Designing a nanobody against a nucleotidyltransferase domain protein

The target is a polymerase beta nucleotidyltransferase domain-containing protein from unclassified candidate division NC10.

Target sequence: MPDRKPWTLDEIRERLAPHLKAAGARRAIIFGSYARGEADAWSDLDLVIIADTSLPFPERFKSFRGVFEAYRRAMEILVYTPDEFSHMIEAENPFIEQVLKDGVTIYEG

Starting nanobody binder, numbered sequentially along the chain: EVQLLESGGGEVQPGGSLRLSCAASGFTSRYSLESWYRQAPGKQREWVSTINFSGITFYAESVKGRFTISRDNAKNTLYLQMSSLRAEDTAVYYCAKIDARLRVDGGPLESWGQGTLVTVKP

Here is the predicted structure of the unmutated complex.
């Protein structure tokens, strides 16, 4: 049975912040429909996470499985190192520019 | 189900170049991570390179500056341009699509090609 309402941003911050901290996130930014206030019960929670990691890019989200278990709904997790994030900002990457424009930071360590 | 077919492998001299292709058919998620991996005889499969949906590229340290990943969206084809090839690059190369979404009903989906052999002569 699907949930009747999306979580509020305050619920997301309160419930997910301890798990983001425990997994080593330096910063977590919501983007997409949750950031725009357009989420419904079926919307993915879309996250950009900044963290130190030596893992190959496609494997990095696995370090944050505890966040998924706390949320227990559909989510997308993209993990960048601080250097990668800074470089994408300097290069004016359109995706990262949109994340910075519309995104909502929910954790900063 | 996504089906992936690699091509472009072969034998090359040290310092030479090859371009690998990976044709995809079937459904593609907007957040699919398209990657190349390789496996040398007797070794574990290792990650080589990834391109994400927005065109951001990532490389293993061992191939930085020598390999370039790219994508042709119109042909639904992933490429790996390899240059300055060394004997250590000899391996079976695999393309992969990894959907990094976590959902209530399961983890991410992975699709792999059958591989194409690259041999760099000693």
């Amino acid at each position: 049975m699907p949930d009747r309402k999306p979580w509020t941003l305050d619920e997301i911050r309160e419930r997910l912040a301890p798990h983001l901290k425990a997994a080593g996130a330096r910063r977590a930014i919501i983007f997409g429909s949750y950031a725009r206030g357009e989420a419904d019960a079926w919307s993915d929670l879309d996250l950009v996470i900044i963290a130190d990691t030596s893992l190959p890019f496609p494997e990095r989200f696995k370090s944050f499985r505890g966040v998924f278990e706390a949320y227990r709904r559909a989510m997308e997790i993209l993990v960048y190192t601080p250097d990668e994030f800074s470089h994408m900002i300097e290069a004016e990457n359109p995706f990262i520019e949109q994340v910075l424009k519309d995104g909502v930071t929910i954790y900063e360590g | 189900e996504v089906q992936l077919l690699e091509s472009g492998g072969g034998e090359v001299q040290p310092g030479g170049s090859l371009r690998l292709s990976c044709a995809a058919s079937g459904f593609t998620s907007r957040y699919s991570l398209e990657s190349w991996y390789r496996q040398a005889p007797g070794k574990q499969r290792e990650w080589v390179s990834t391109i994400n949906f927005s065109g951001i590229t990532f490389y293993a340290e061992s191939v930085k500056g020598r390999f370039t990943i790219s994508r042709d969206n119109a042909k639904n084809t992933l490429y790996l341009q390899m240059s300055s090839l060394r004997a250590e690059d000899t391996a079976v190369y695999y393309c992969a699509k990894i959907d990094a979404r976590l959902r209530v009903d399961g983890g991410p989906l992975e699709s792999w090609g059958q591989g194409t052999l690259v041999t760099v002569k000693p």

Nothing here is measured: all structures and effects on binding are computed predictions.

1. The first design makes the substitution p.Ser35Tyr in the binder's CDR1, where the serine only grazes target Pro58. How should it rank against the starting design in binding the target?

Prediction: Below the starting design. The modelled complex has no reliable arrangement, so contacts cannot be assigned to the tyrosine. A bulky aromatic ring may not fit where the small serine sits. The substitution is dropped.

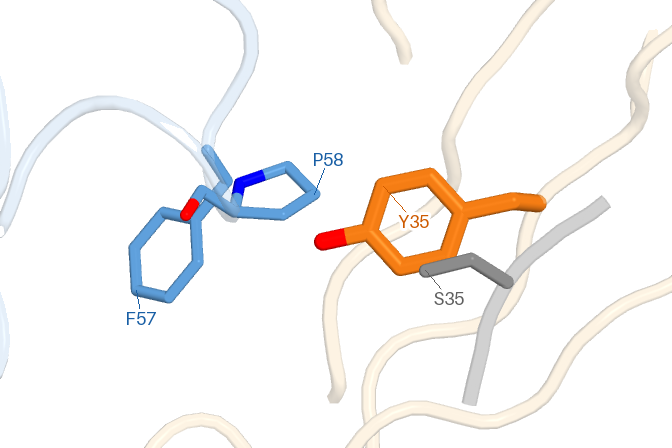
Binder p.Ser35Tyr near target Phe57 and Pro58, with the old side chain in gray, the new one in orange and target residues in blue. Here and below, any dashes link polar atoms that lie close in one sampled model; the discussion ignores those that don't recur across predictions.

2. The same binder serine, at the edge of target Pro58, loses its hydroxyl group in p.Ser35Ala. What is the consequence for binding?

Prediction: None. Ala35 makes no consistent contact with the target, while binder Arg101 picks up target Asp44. The hydroxyl appears dispensable, and small size may be what matters here. The starting design remains the best design so far.

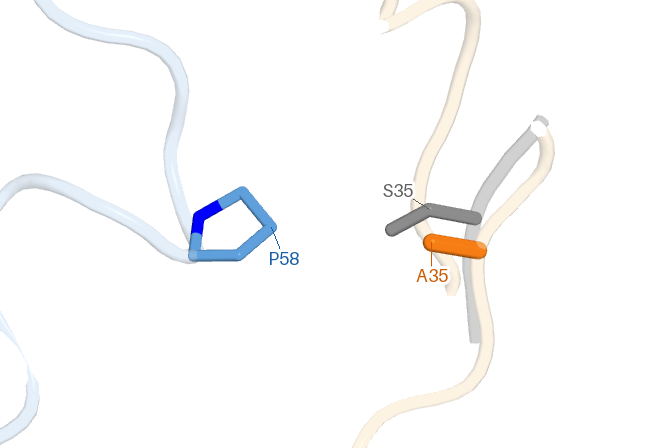
Binder p.Ser35Ala beside target Pro58.

3. In the binder's CDR3, Val104 rests against target Arg73. Does binding rise after p.Val104Tyr?

Prediction: No, computed binding stays about flat. Tyr104 lies against target Arg72 instead, and trading one neighboring arginine for another seems to bring no net benefit from the larger side chain. Valine stays.

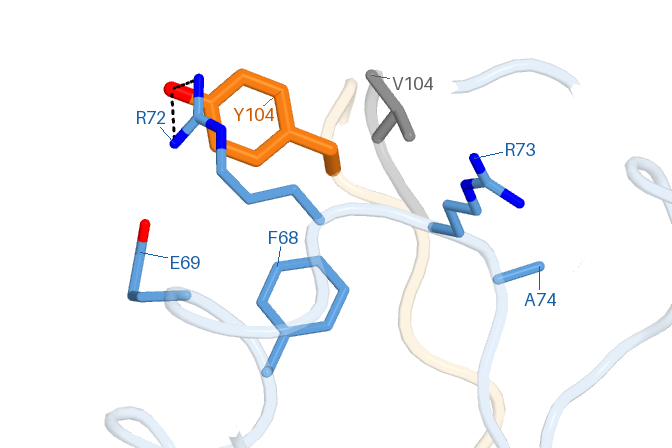
Binder p.Val104Tyr with target Phe68, Glu69, Arg72, Arg73 and Ala74.

4. Binder Thr50, in CDR2, sits against target Pro58. How does the p.Thr50Trp design bind compared with the best design so far?

Prediction: It is expected to bind more weakly. No dependable placement on the target emerges, so there are no new contacts to interpret. One possibility is that the large indole ring crowds target Pro58, which binder Leu33, Trp47 and Ile98 already surround. Threonine is retained.

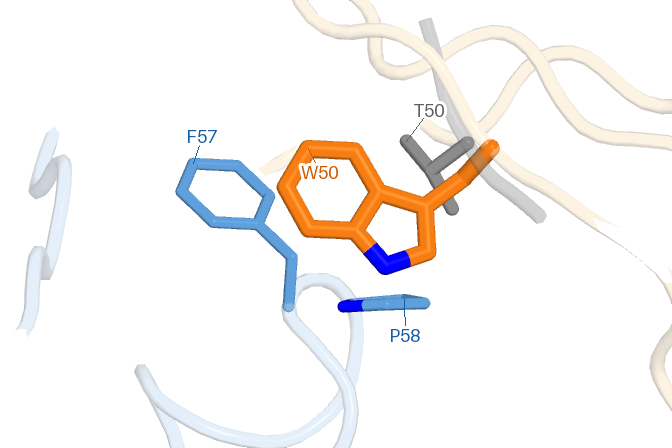
Binder p.Thr50Trp near target Phe57 and Pro58.

5. Binder Tyr31, in CDR1, leans on target Glu76. Where should p.Tyr31Arg rank against the best design so far?

Prediction: Above it. Arg31 still lies against target Glu76 and now forms salt bridges with both Glu76 and Asp46. A long, positively charged side chain probably suits this acidic patch better than a neutral ring does. The substitution is carried forward.

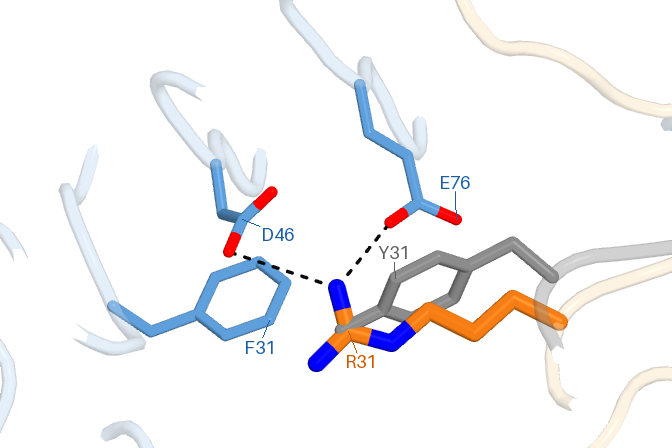
Binder p.Tyr31Arg with target Phe31, Asp46 and Glu76.

6. This design combines p.Phe58Asn in CDR2 with p.Leu102Asn in CDR3. Binder Phe58 touches target Phe57, Tyr80 and Glu84. Binder Leu102 nestles against target Phe61, Phe68 and Met75, and its backbone hydrogen-bonds to that of Met75. What verdict describes the effect on binding?

Prediction: Decline. Asn58 keeps only target Phe57, while Asn102 keeps Phe61 and Phe68 but loses Met75, hydrogen bond included. New contacts from binder Phe53 to target Glu76 and from binder Ile56 to target Phe95 do not compensate. Polar amides are probably poor partners for these largely hydrophobic surfaces, though neither substitution can be blamed individually. Both are dropped.

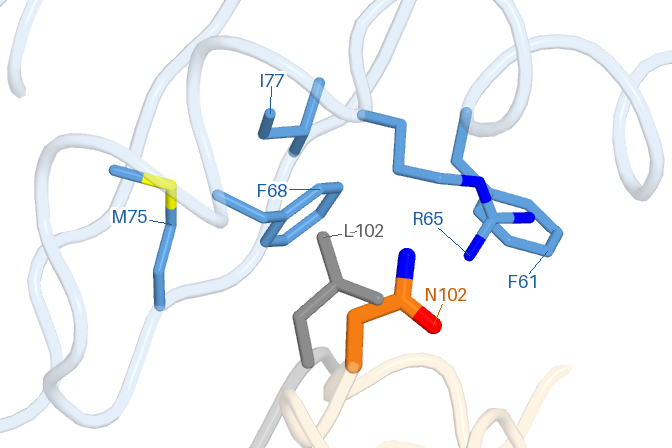
Binder p.Leu102Asn with target Phe61, Arg65, Phe68, Met75 and Ile77.

7. Binder Ile56, in CDR2, contacts target Met88 and Asn93, while binder Arg103, in CDR3, just brushes target Phe68. Does binding rise when p.Ile56Ala and p.Arg103Met are made together?

Prediction: Yes, modelled binding rises. Ala56 keeps target Met88 but gives up Asn93, Met103 is just as marginal against Phe68, and binder Leu102 gains target Ile77. These modest changes do not clearly explain the improvement, and the credit cannot be divided between the substitutions. Both join Arg31 in the best design so far.

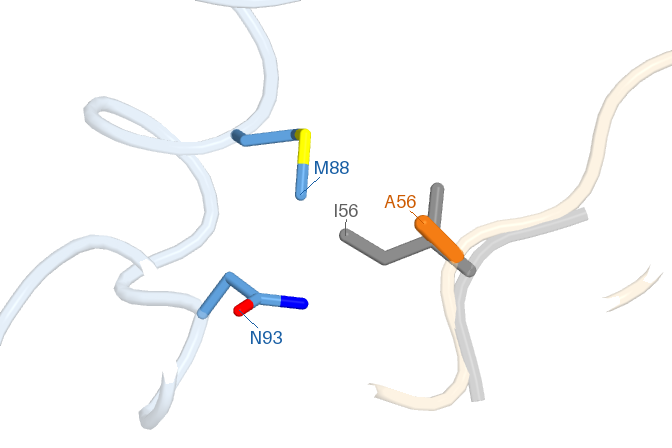
Binder p.Ile56Ala near target Met88 and Asn93.

8. In CDR2, binder Phe53 lies on the hydrophobic target residues Leu78 and Phe95. How does p.Phe53Arg bind relative to the best design so far?

Prediction: It is expected to bind far more weakly. Arg53 leaves those residues for a salt bridge with target Glu76, and the binder shifts position. Binder Arg31, Tyr37 and Ile98 gain contacts with target Asp44, Glu59 and Phe61, respectively, but binder Leu102 loses target Phe61, Phe68 and its backbone hydrogen bond to Met75. In this design, the lost packing in CDR2 and CDR3 seems to outweigh the added charge pairing. Phenylalanine stays.

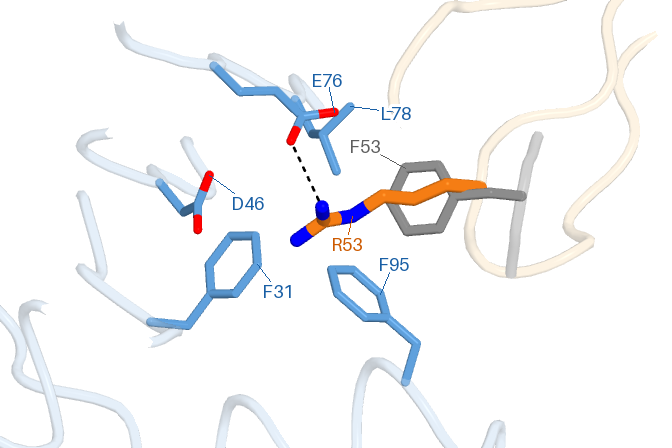
Binder p.Phe53Arg with target Phe31, Asp46, Glu76, Leu78 and Phe95.

9. The substitution p.Arg31Glu reverses the charge of the CDR1 residue that forms salt bridges with target Asp46 and Glu76. How should this design rank against the best design so far?

Prediction: Below it. Glu31 still touches target Glu76, but the salt bridges are gone and its negative charge sits close to target Asp44 and Glu76. Replacing attraction with repulsion is the likely cost. Arginine is retained.

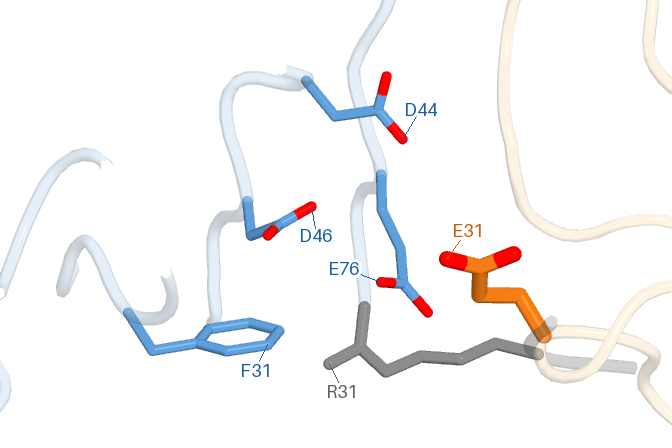
Binder p.Arg31Glu with target Phe31, Asp44, Asp46 and Glu76.

10. In the best design so far, Arg101 of CDR3 rests on target Asp44 and forms a salt bridge with it. What is the binding consequence of p.Arg101Tyr?

Prediction: Decline. Tyr101 settles against target Glu76 instead, and its neutral ring cannot form a salt bridge. This suggests that the acidic patch favors positive charge from CDR3 as well as from CDR1. The substitution is dropped.

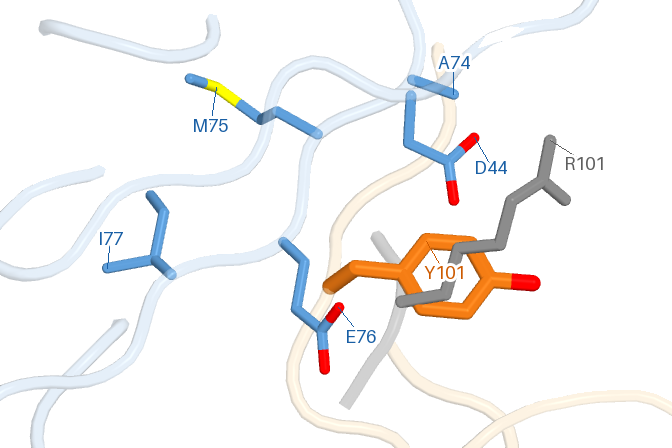
Binder p.Arg101Tyr with target Asp44, Ala74, Met75, Glu76 and Ile77.

11. Binder Arg31 pairs with target Asp46 and Glu76, and binder Phe58 contacts target Phe57, Tyr80 and Glu84. Does binding rise with p.Arg31Ser in CDR1 plus p.Phe58Tyr in CDR2?

Prediction: No, computed binding falls steeply. Ser31 hardly reaches target Glu76, and Tyr58 retains only Phe57. Binder Thr50, Ala56 and Leu102 lose target Pro58, Met88 and Phe61, respectively, although binder Tyr37, Ile98 and Met103 gain target Glu59, Phe61 and Phe68. Missing salt bridges and disturbed aromatic packing may both contribute, but their shares cannot be separated. Neither substitution is kept.

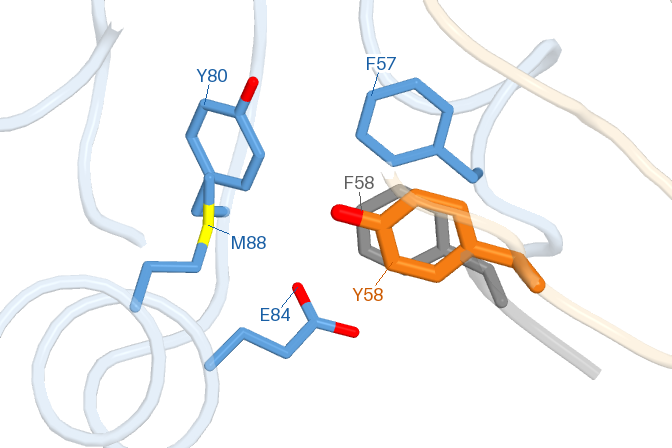
Binder p.Phe58Tyr with target Phe57, Tyr80, Glu84 and Met88.

12. Binder Ala100, in CDR3, currently touches target Glu76. How does the p.Ala100Met design bind compared with the best design so far?

Prediction: It is expected to bind more tightly. Met100 lies against target Phe61, while binder Val104 loses its contact with target Arg73. The longer, flexible, nonpolar side chain plausibly covers the aromatic ring better than a methyl group can. Met100 is carried forward.

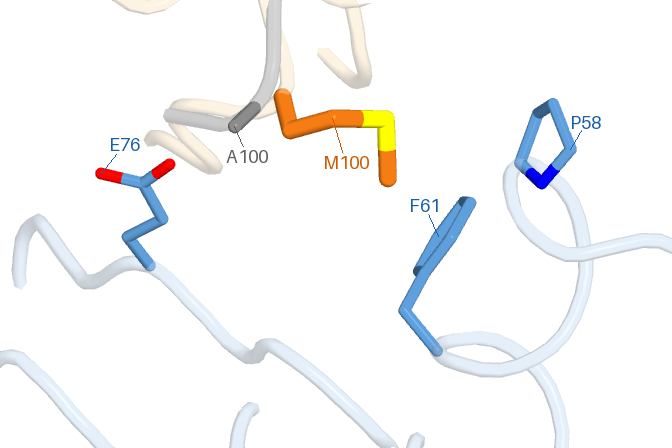
Binder p.Ala100Met near target Pro58, Phe61 and Glu76.

13. With Met100 in place, p.Phe53Arg again replaces the CDR2 ring that lies on target Leu78 and Phe95. Where does this design rank against the best design so far?

Prediction: About level with it. Arg53 forms a salt bridge with target Glu76 and this time stays on Phe95. Binder Arg31 adds a salt bridge with target Asp44, and binder Asn52 gains target Phe57. The contrast with design 8 suggests that Met100 helps hold the binder in place, letting charge pairing offset the loss of Leu78. With no clear gain, Phe53 stays.

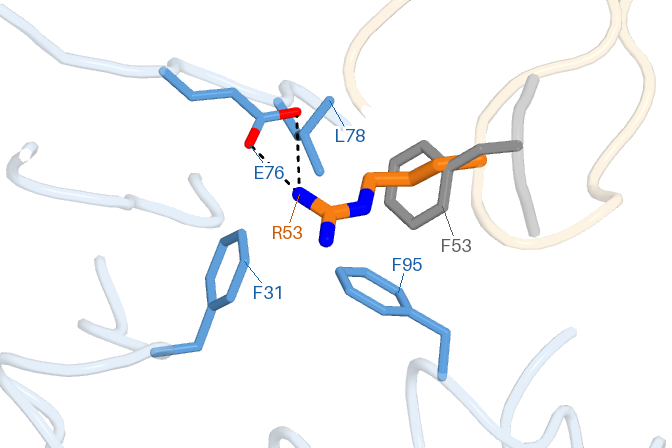
Binder p.Phe53Arg with target Phe31, Glu76, Leu78 and Phe95.

14. Binder Ile98, in CDR3, sits against target Pro58, and p.Ile98Thr makes it smaller and more polar. Which verdict describes the change in binding?

Prediction: None. Thr98 has no persistent target contact, yet the design ranks about the same. The isoleucine contact probably contributes little, perhaps because other binder residues also cover that proline. The substitution is not adopted.

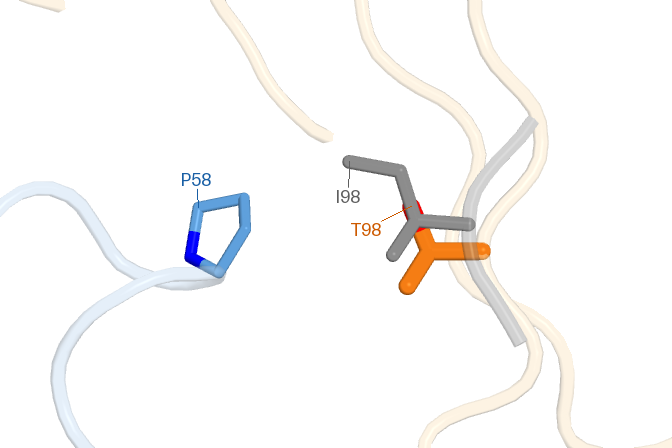
Binder p.Ile98Thr beside target Pro58.

15. In the best design so far, Arg31 of CDR1 forms a salt bridge with target Glu76. Does binding rise after p.Arg31Ala?

Prediction: No, modelled binding falls. Ala31 makes only glancing contact with target Glu76, and binder Arg101 loses its packing against target Asp44. Binder Thr50 and Val104 gain target Phe57 and Arg73, respectively, without making up the difference. Since alanine introduces no repulsion, the result suggests that arginine's charge and reach are valuable in themselves. Arg31 stays.

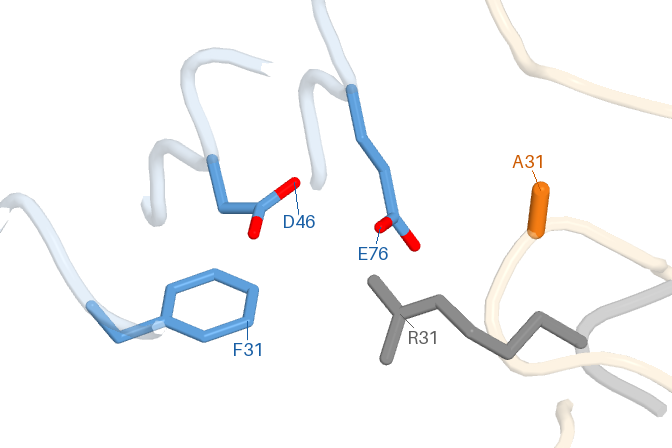
Binder p.Arg31Ala with target Phe31, Asp46 and Glu76.

16. Binder Met103, in CDR3, only skims target Phe68. How does p.Met103Thr bind relative to the best design so far?

Prediction: It is expected to bind more tightly. Thr103 tucks against target Ala74. Binder Thr50 gains target Phe57 and binder Met100 gains target Glu76, while binder Leu102 loses target Ile77. A short, branched side chain may fit here better than the long methionine or arginine, neither of which makes much contact. Thr103 is carried forward.

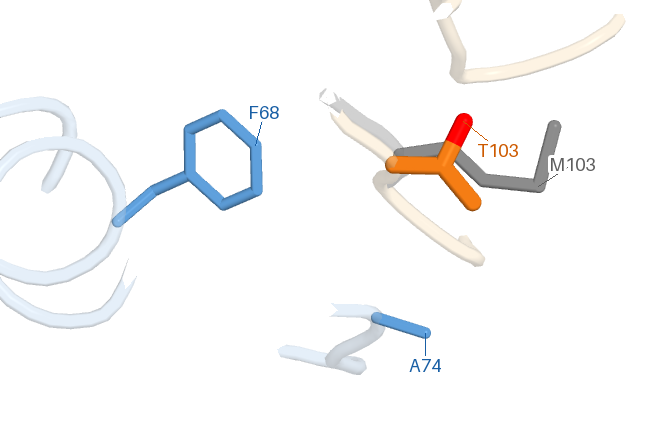
Binder p.Met103Thr near target Phe68 and Ala74.

17. This design pairs p.Phe53Arg in CDR2 with p.Val104Glu in CDR3. Binder Phe53 contacts target Leu78 and Phe95, and binder Val104 now rests on target Arg72. How should it rank against the best design so far?

Prediction: Below it. Arg53 trades its hydrophobic contacts for a salt bridge with target Glu76, and Glu104 scarcely meets target Phe68 and Arg72, forming no salt bridge. Binder Arg31 gains a salt bridge with target Asp44, while binder Met100 loses target Glu76. Lost packing at either substituted position could explain the decline, and neither substitution is tested alone alongside Thr103. Both are dropped.

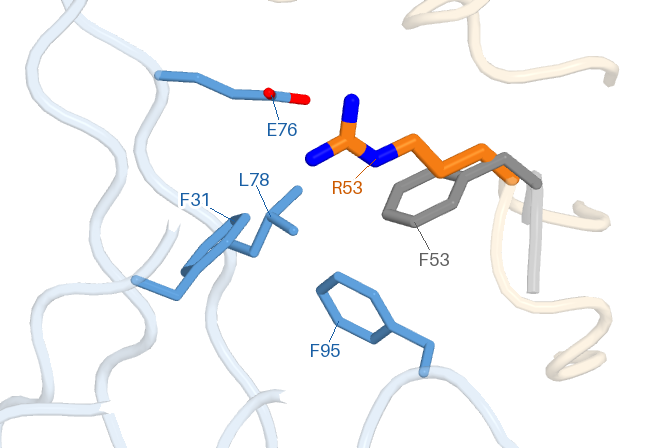
Binder p.Phe53Arg near target Phe31, Glu76, Leu78 and Phe95.

The best design overall is design 16, which differs from the start by p.Tyr31Arg, p.Ile56Ala, p.Ala100Met and p.Arg103Thr. It is predicted to bind far better than the starting design, and its interface is modelled with confidence.

Final sequence: EVQLLESGGGEVQPGGSLRLSCAASGFTSRRSLESWYRQAPGKQREWVSTINFSGATFYAESVKGRFTISRDNAKNTLYLQMSSLRAEDTAVYYCAKIDMRLTVDGGPLESWGQGTLVTVKP

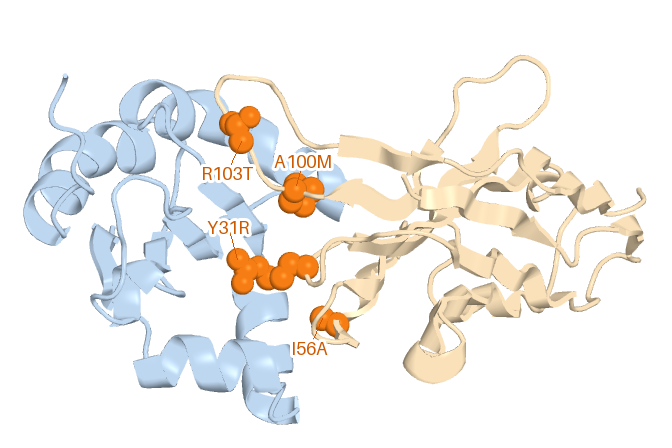
The whole final complex, with the target in pale blue, the binder in pale orange and side chains that differ from the start as orange spheres.

The predictions favor a binder that meets the target's acidic patch with long, positive side chains: Arg31 for target Asp46 and Glu76, and Arg101 for target Asp44. Around the target's aromatic residues they favor nonpolar partners, most clearly Met100 on target Phe61. Leu102, on target Phe61 and Phe68 with a backbone hydrogen bond to Met75, and Phe58, on target Phe57, Tyr80 and Glu84, also appear to carry the interface, although they are changed only in paired substitutions. Phe53 on target Leu78 and Phe95 is a safer choice than arginine, which at best breaks even. Compact Thr103 suits target Ala74, and alanine suffices at binder position 56, though its own contribution is not isolated.

Binder positions 35, 98 and 104 tolerate alanine, threonine and tyrosine, respectively, without predicted gain. The predictions argue against bulky aromatics at binder positions 35 and 50, an acidic or small residue at 31, tyrosine at 101, and asparagine at 58 and 102 together. They also give no reason to trade established hydrophobic packing for an extra salt bridge.